The target is a DUF7448 domain-containing protein from Enterococcus, possibly a single domain of it: MWKDYVSLKELKKDLIFKKIVEWSESELILEDGTKLEVVCSEYDCCAYAGGEFKNVKLDAVITDIKIFDKGKRGYNGDGHTSYAEVVVYHNRNEIAKAKCTANDGNGGYYYSVCALKVKDKLCVVTDA

The starting binder is a 93-residue minibinder: SMSLREILQEAMMAAQEANPKGEAVNGAGKEDNPNYEYDPNDPLLKKQLEAFVSVVREKAPDFPLDEILTEIAKADYLSPADKKFIIDRLRAQ

Modelled complex:
């Protein structure tokens, strides 16, 4: 990885104690206009990364965000895919989840990085 | 200088850092359940709420107690059970 990344603790500072007011598969929009995006922050060749939010609860205050490693899978010749989940909480209850992946491309020779983005800050979710 | 609101937000961050390896305290897997039930015997919940109290004691020693309790009561990021635990512990000091 050649970009500068921050910790999840640092990224959270712009997000916690704010309500989610709008969402799409790739982003959450908070009450102050702040966007939390899931992005492919780095890739090479045919490798790719990303994630999708589903079933987001609006108007709940974000109290925590966690990233869960969900393992790595692959087949001969098809490369490997790393899996993770980004979970957004209100007081120990899930209010949003993004299923995230990163793939190392054909033959496993390449790389990609799935990251959370808030403004100019990037936090790694998973990479391959 | 930190306001009382900022101190309480810092206390909440510290409580969440006491959560092991990303598991939710009580109600794991009940992500859409607004009726999270407090288990006073859950050692992780106790650890988190004691971390909250510890930061308040450290960072807000000169604030009047009634001001601290009022701000806790207003916090929309704490459940009623969390507020009760924190208030009871702060009153006991």
């Amino acid at each position: 990885m050649w970009k500068d990344y921050v910790s999840l603790k640092e990224l959270k500072k712009d997000l916690i104690f704010k309500k989610i007011v709008e969402w799409s598969e790739s982003e959450l929009i908070l009450e102050d206009g702040t966007k939390l995006e899931v992005v492919c922050s780095e890739y090479d060749c045919c490798a790719y990364a990303g994630g999708e939010f589903k079933n987001v609860k609006l108007d709940a205050v974000i109290t925590d965000i966690k990233i869960f490693d969900k393992g790595k899978r692959g087949y001969n010749g098809d490369g490997h895919t790393s899996y993770a989940e980004v979970v957004v909480y209100h007081n120990r209850n899930e209010i949003a989840k993004a299923k995230c992946t990163a793939n190392d491309g054909n033959g496993g020779y390449y790389y990609s990085v799935c990251a959370l983005k808030v403004k100019d800050k990037l936090c790694v979710v998973t990479d391959a | 200088s930190m306001s009382l609101r900022e101190i309480l937000q810092e206390a909440m961050m510290a409580a969440q850092e006491a959560n092991p390896k990303g598991e939710a305290v009580n109600g794991a897997g009940k992500e859409d359940n607004p009726n999270y039930e407090y288990d006073p015997n859950d050692p992780l919940l106790k650890k988190q709420l004691e971390a909250f109290v510890s930061v308040v004691r450290e960072k807000a020693p000169d604030f009047p107690l009634d001001e601290i309790l009022t701000e806790i009561a207003k916090a929309d990021y704490l459940s009623p059970a969390d507020k009760k635990f924190i208030i009871d512990r702060l009153r006991a000091q």

The site spans the target's helical K9 and K13, loop residue I16, strand residues including F17, V61, T63 and D64, and the stretch from Y89 to I95. The binder's first helix lies across I16, F17 and T63, while its loops and fourth helix reach toward N91 and R92. All structures and changes in binding described here come from computation, not measurement. Each round is compared with the reference, the best design so far, and substitutions always refer to the binder.

Round 1 tries E23D/L45K in the loops, where E23 has no stable contact and L45 grazes target R92. The pair ranks far lower, and no reliable pose emerges. A lysine beside an arginine could be repelled, but the two substitutions cannot be separated.

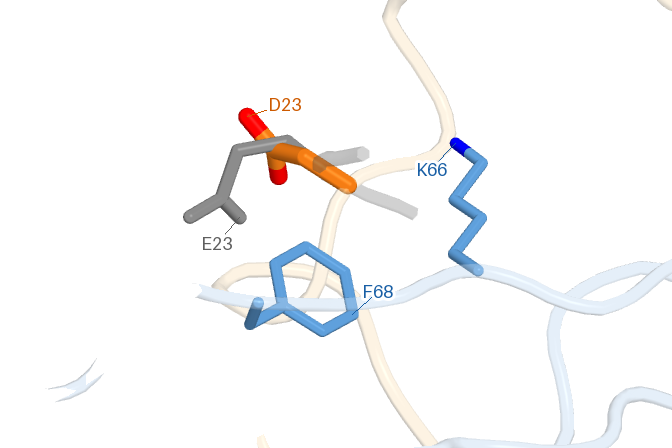
E23D near target K66 and F68, with the old side chain in gray, the new one in orange and target residues in blue. In every panel, a dashed line is a polar contact in that particular model; the discussion ignores those that don't recur across predictions.

Round 2 makes D76T/S79Y. Loop residue D76 rests against target V61, and S79 hydrogen-bonds to target N91. This design is inferior by the score, and its placement is uncertain. Tyrosine may be too large for the serine's niche, though losing the aspartate could also matter.

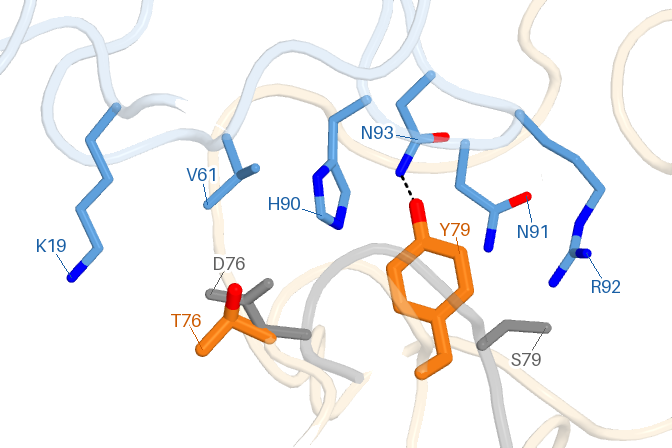
S79Y and D76T with target K19, V61, H90, N91, R92 and N93.

In round 3, E31K/D76G replaces a glutamate that skims target N93, E94 and K97, along with the aspartate on V61. It is expected to reduce affinity sharply. With no dependable pose, charge reversal and a loosened loop are both possible causes.

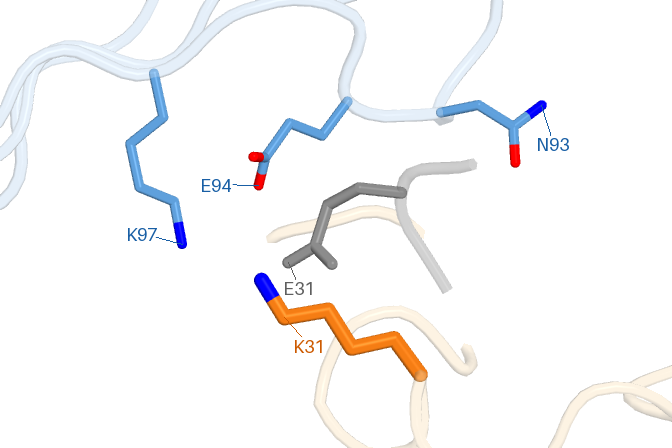
E31K, overlaid on the earlier pose, with target N93, E94 and K97.

Round 4 is Q16M, in helix 1, where the glutamine hydrogen-bonds to the backbone of target T63 and lies against D64. The variant ranks higher and becomes the reference. Methionine packs against target T63, D64 and N91, and binder Q48 gains a hydrogen bond to target R92. A flexible, nonpolar chain probably covers this surface well enough to repay the lost bond.

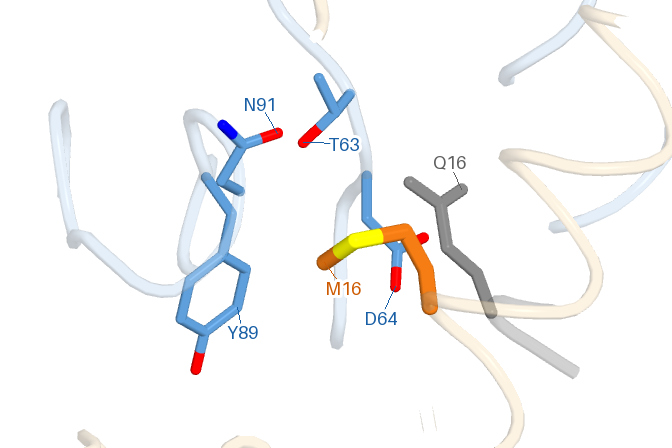
Q16M among target T63, D64, Y89 and N91.

Round 5 introduces L44M at a loop position with no lasting target contact. The result ranks lower. The methionine finds no partner either, but the pose shifts: binder M16 leaves target N91, and E31 and the G29 backbone lose their hydrogen bonds to target N93. The effect is presumably indirect, through the loop's shape.

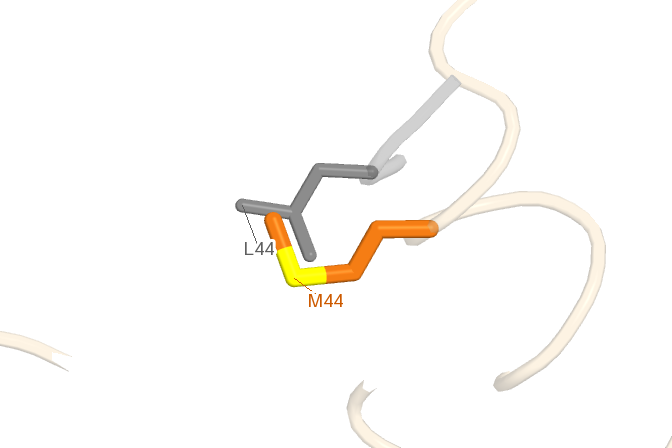
L44M, with no target residue near enough to draw.

Round 6 combines K21D/D76N; K21 brushes target K66 and F68, and D76 sits on target V61. Reduced affinity is expected. D21 has no stable contact, and N76 only grazes target K19, V61 and H90. The binder moves and loses the same two bonds to N93, so looser contact in both regions may contribute.

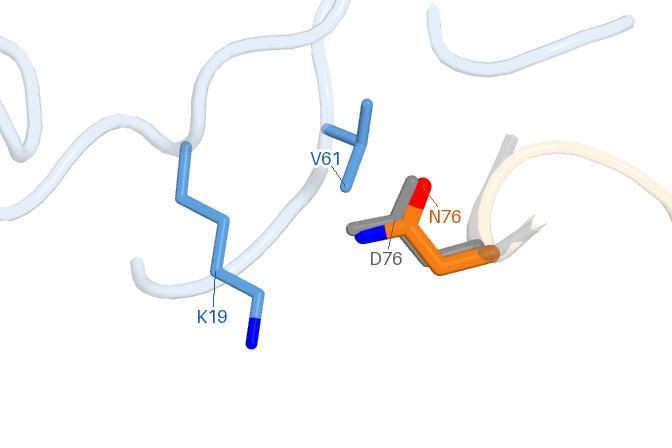
D76N beside target K19 and V61.

Round 7, M16Q/D32G, restores glutamine where methionine meets target T63, D64 and N91, and removes a side chain just touching target H90. It is inferior by the score. Q16 packs only against D64, G32 lightly touches target E94, and binder E31 loses its bond to target N93. This agrees with round 4, although D32G may share responsibility.

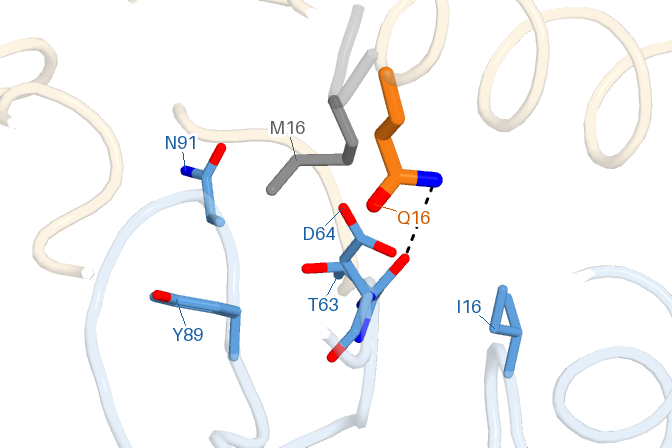
M16Q with target I16, T63, D64, Y89 and N91.

Round 8 tests Q9F, where the helix 1 glutamine lies against target F17. The variant ranks much lower and cannot be placed with confidence. Pairing two aromatic rings sounds attractive, but a broad, rigid ring may not fit here.

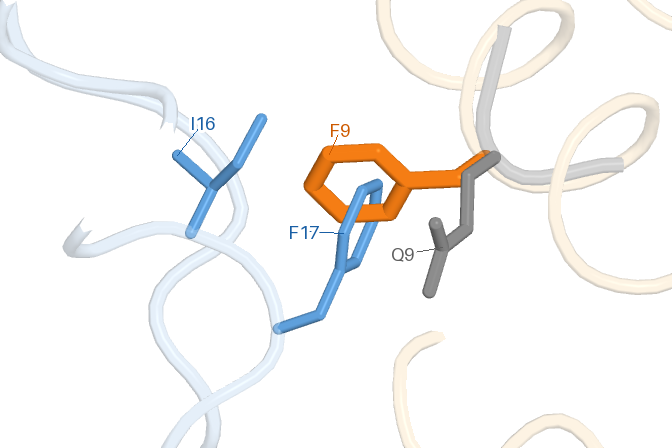
Q9F, superimposed on the earlier pose, beside target I16 and F17.

Round 9 trims two side chains with M13A/S79A. M13 packs against target I16, while S79 now only skims target N91 and R92. A large reduction in affinity is expected, and the pose is unresolved. Stripping nonpolar cover from I16 is a plausible cause, but M13A is not tested alone.

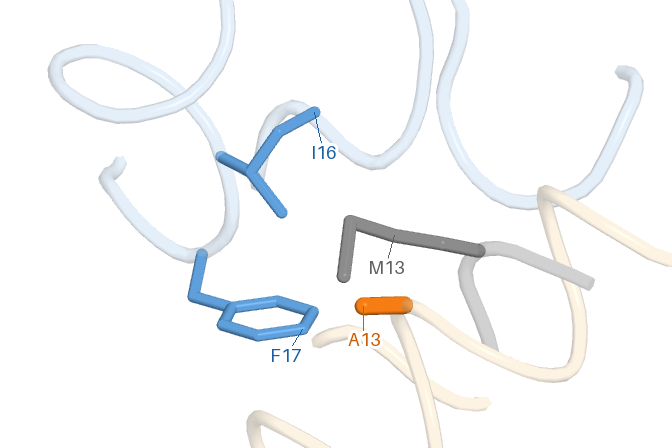
M13A next to target I16 and F17.

Round 10 takes K21D by itself, at the lysine that brushes target K66 and F68. It ranks lower. The aspartate holds no contact, and binder G29 and E31 again lose their bonds to target N93. K21D thus suffices for a setback like that of round 6. An acid might seem suited to K66, but it more likely disturbs its own loop.

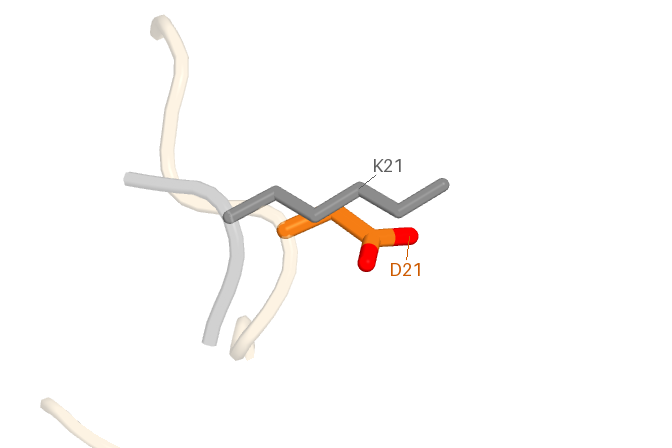
K21D, with the old binder overlaid on the new pose and no target residue within drawing range.

In round 11, Y77W enlarges the loop tyrosine that leans on target F17. By the score it is far inferior, with no trustworthy pose. The larger double ring may crowd its neighbors, and it also lacks the tyrosine's hydroxyl.

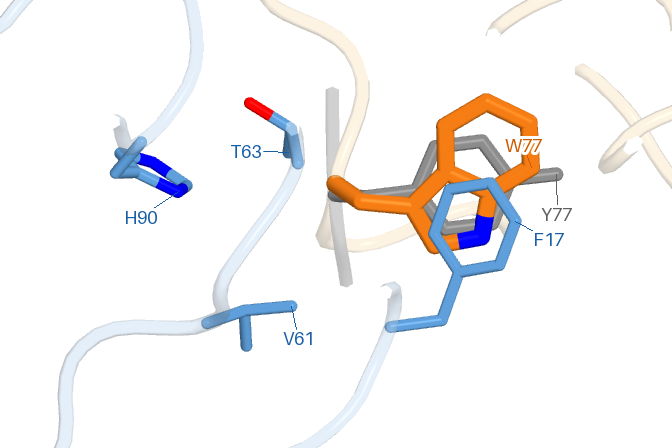
Y77W with target F17, V61, T63 and H90.

Round 12 shrinks that same partner of F17 with Y77S. This too is expected to reduce affinity greatly, and leaves the placement uncertain. Serine keeps a hydroxyl but no ring. Together, the two variants suggest that the position needs about the size and shape of tyrosine.

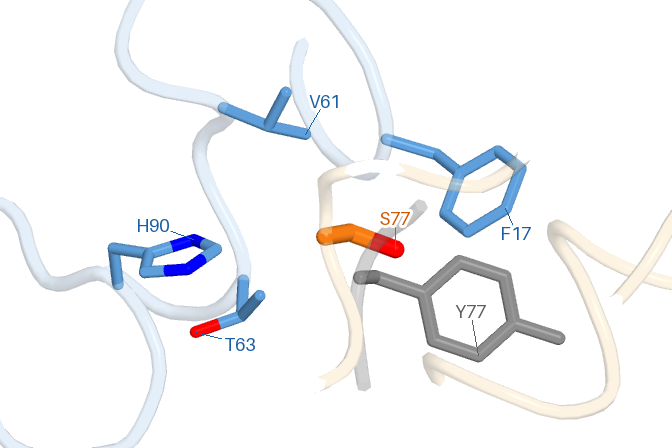
Y77S with target F17, V61, T63 and H90.

Round 13 makes S79V/D82S. S79 lightly touches target N91 and R92, while D82, in helix 4, hydrogen-bonds to N91 and forms a salt bridge with R92. The design ranks far lower and has no reliable pose. Serine cannot supply the charge for that bridge, though the valine may also interfere.

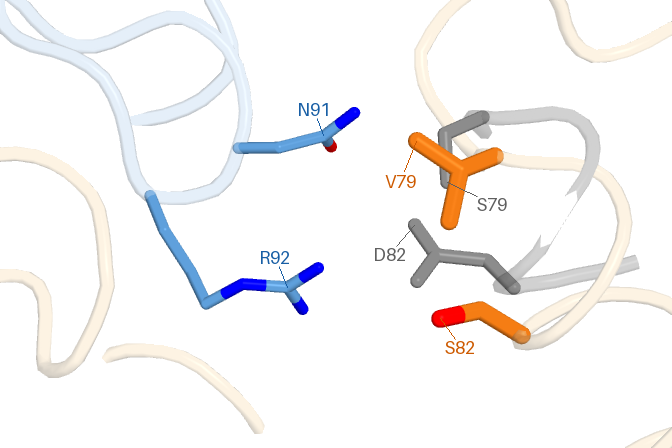
D82S and S79V facing target N91 and R92.

Round 14 applies M16L to the methionine lying on target T63, D64 and N91. Despite the similar chemistry, a steep reduction in affinity is expected, and no clear pose is found. Being nonpolar seems insufficient: leucine is branched and shorter, whereas methionine and glutamine may both reach across this surface more easily.

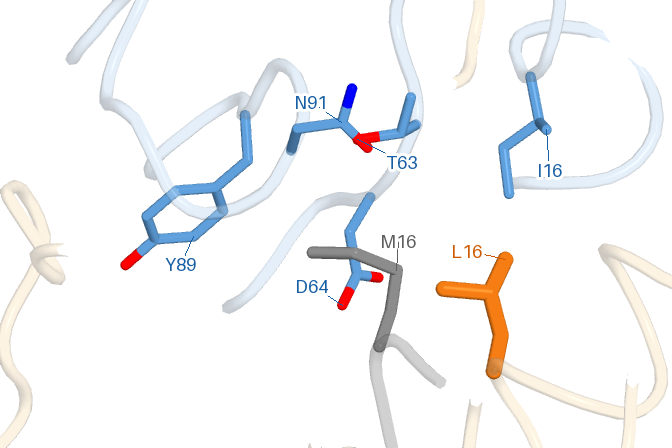
M16L among target I16, T63, D64, Y89 and N91.

Round 15 is A24L, at a loop alanine without a stable target contact. It proves much inferior by the score, and the binder's position is uncertain. The contacts offer no explanation, though the loop may lack room for leucine.

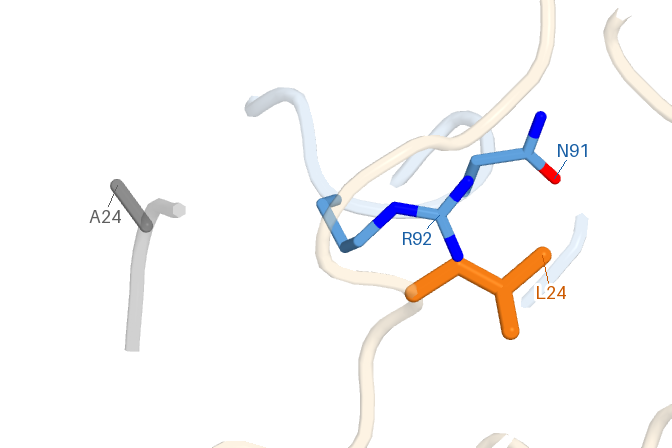
A24L, overlaid on the earlier pose, near target N91 and R92.

Round 16 tries P20Y/G22M. P20 grazes target K66, and G22 grazes target K66, F68 and Y89. The pair ranks lower. Y20 packs on K66, M22 holds no contact, and in a shifted pose binder Y36 engages target R92 and N93. Meanwhile binder M16, V25 and G29 lose their respective links to target N91, R92 and N93. Replacing proline and glycine probably reshapes the loop at a net cost.

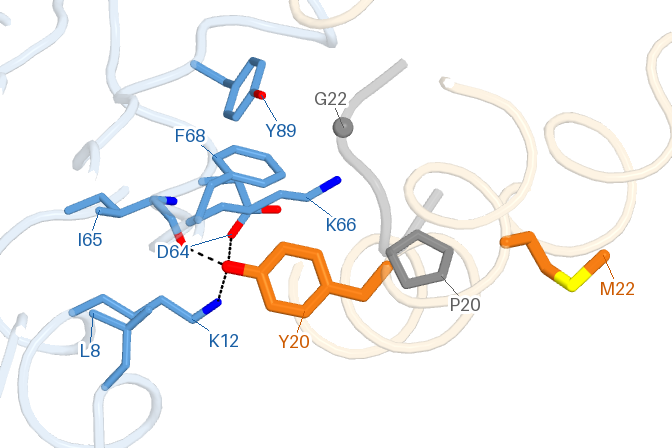
P20Y and G22M with target L8, K12, D64, I65, K66, F68 and Y89.

Round 17 brings E17M/A28E. E17 began in a salt bridge with target K9 but has no stable partner in the reference, and A28 just reaches target N93. Affinity is expected to be greatly reduced, and no convincing pose appears. Such sparse contacts do not explain the result.

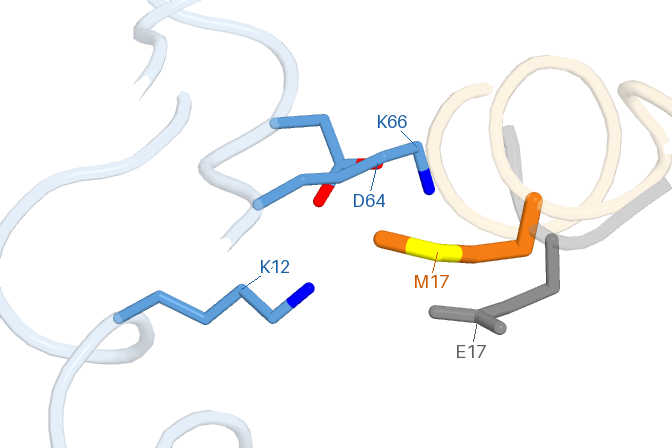
E17M, superimposed on the earlier pose, with target K12, D64 and K66.

Round 18 uses D82A to remove the carboxylate that bonds to target N91 and R92. The variant ranks far lower, again without a dependable pose. Standing alone, this substitution supports the inference from round 13 that the acid helps anchor the reference.

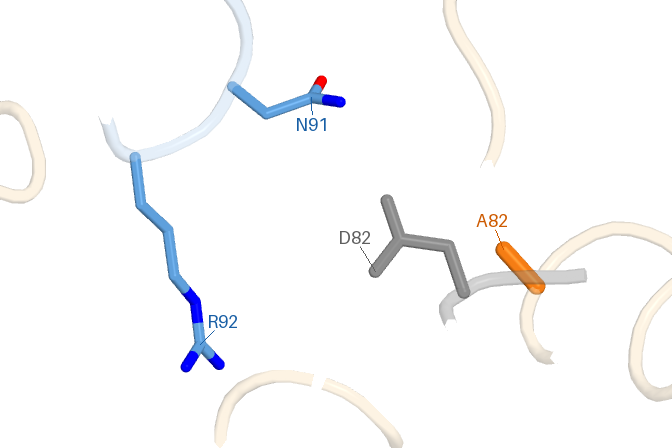
D82A opposite target N91 and R92.

Round 19 pairs Q9I/D42V. Q9 lies against target F17, and loop residue D42 has no lasting contact. The pair is expected to enhance affinity substantially and becomes the reference. I9 packs against target I16 and F17, and V42 against target R92. As the pose shifts, binder L8 reaches target F17, M13 reaches target K9, and E10 forms a salt bridge with target K13. Binder M16 gives up target T63, V25 its packing on R92, and G29 its bond to N93. Compact isoleucine may fit where phenylalanine does not, and valine may suit the arginine's aliphatic stem, but neither can be credited alone.

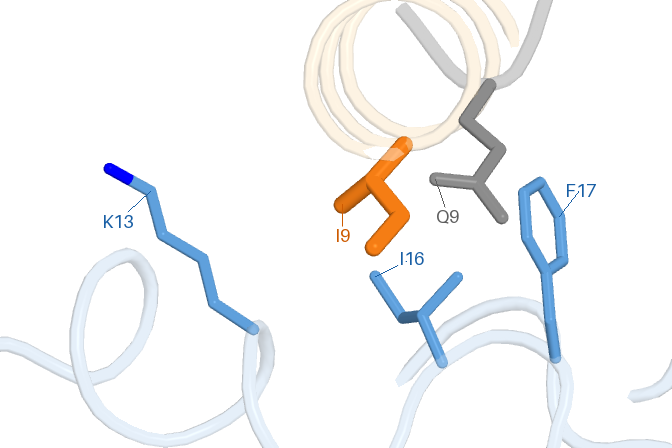
Q9I with target K13, I16 and F17.

The best design overall carries Q9I/Q16M/D42V, ranks far higher than the start and has a confidently predicted interface: SMSLREILIEAMMAAMEANPKGEAVNGAGKEDNPNYEYDPNVPLLKKQLEAFVSVVREKAPDFPLDEILTEIAKADYLSPADKKFIIDRLRAQ

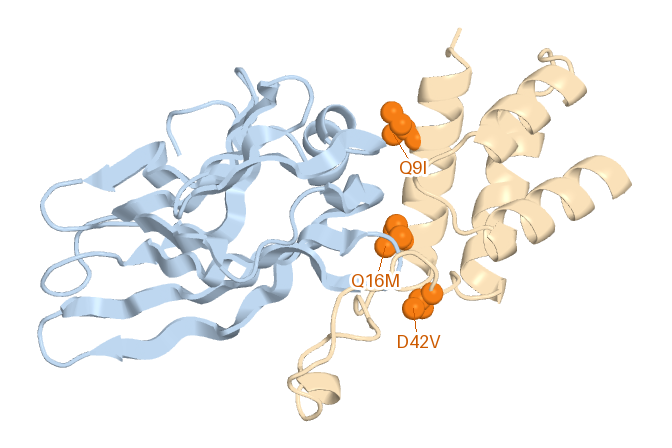
The whole final complex, with the target in pale blue, the binder in pale orange and side chains that differ from the start as orange spheres.

For this target, the predictions favor nonpolar cover over I16 and F17, supplied by binder L8, I9, M12, M13 and Y77, with E10 pairing with target K13 at the edge. They prefer isoleucine to phenylalanine at binder position 9, at least alongside V42, and tyrosine to tryptophan or serine at 77. Position 16 does best with a long, unbranched methionine, which ends up against target D64, Y89 and N91.

The other main anchor is the target's N91–E94 stretch. Binder A24, N26, Y38, V42, L44 and L45 pack around it, and the backbones of V25, D39, P43 and Y77 hydrogen-bond to it. The predictions also favor keeping aspartate at binder position 82, although it is not among the final pose's contacts. They argue against an aspartate at 21, a leucine at 16 or 24, and casual changes to the binder's loops, where even residues that hardly meet the target appear to shape how the two fit.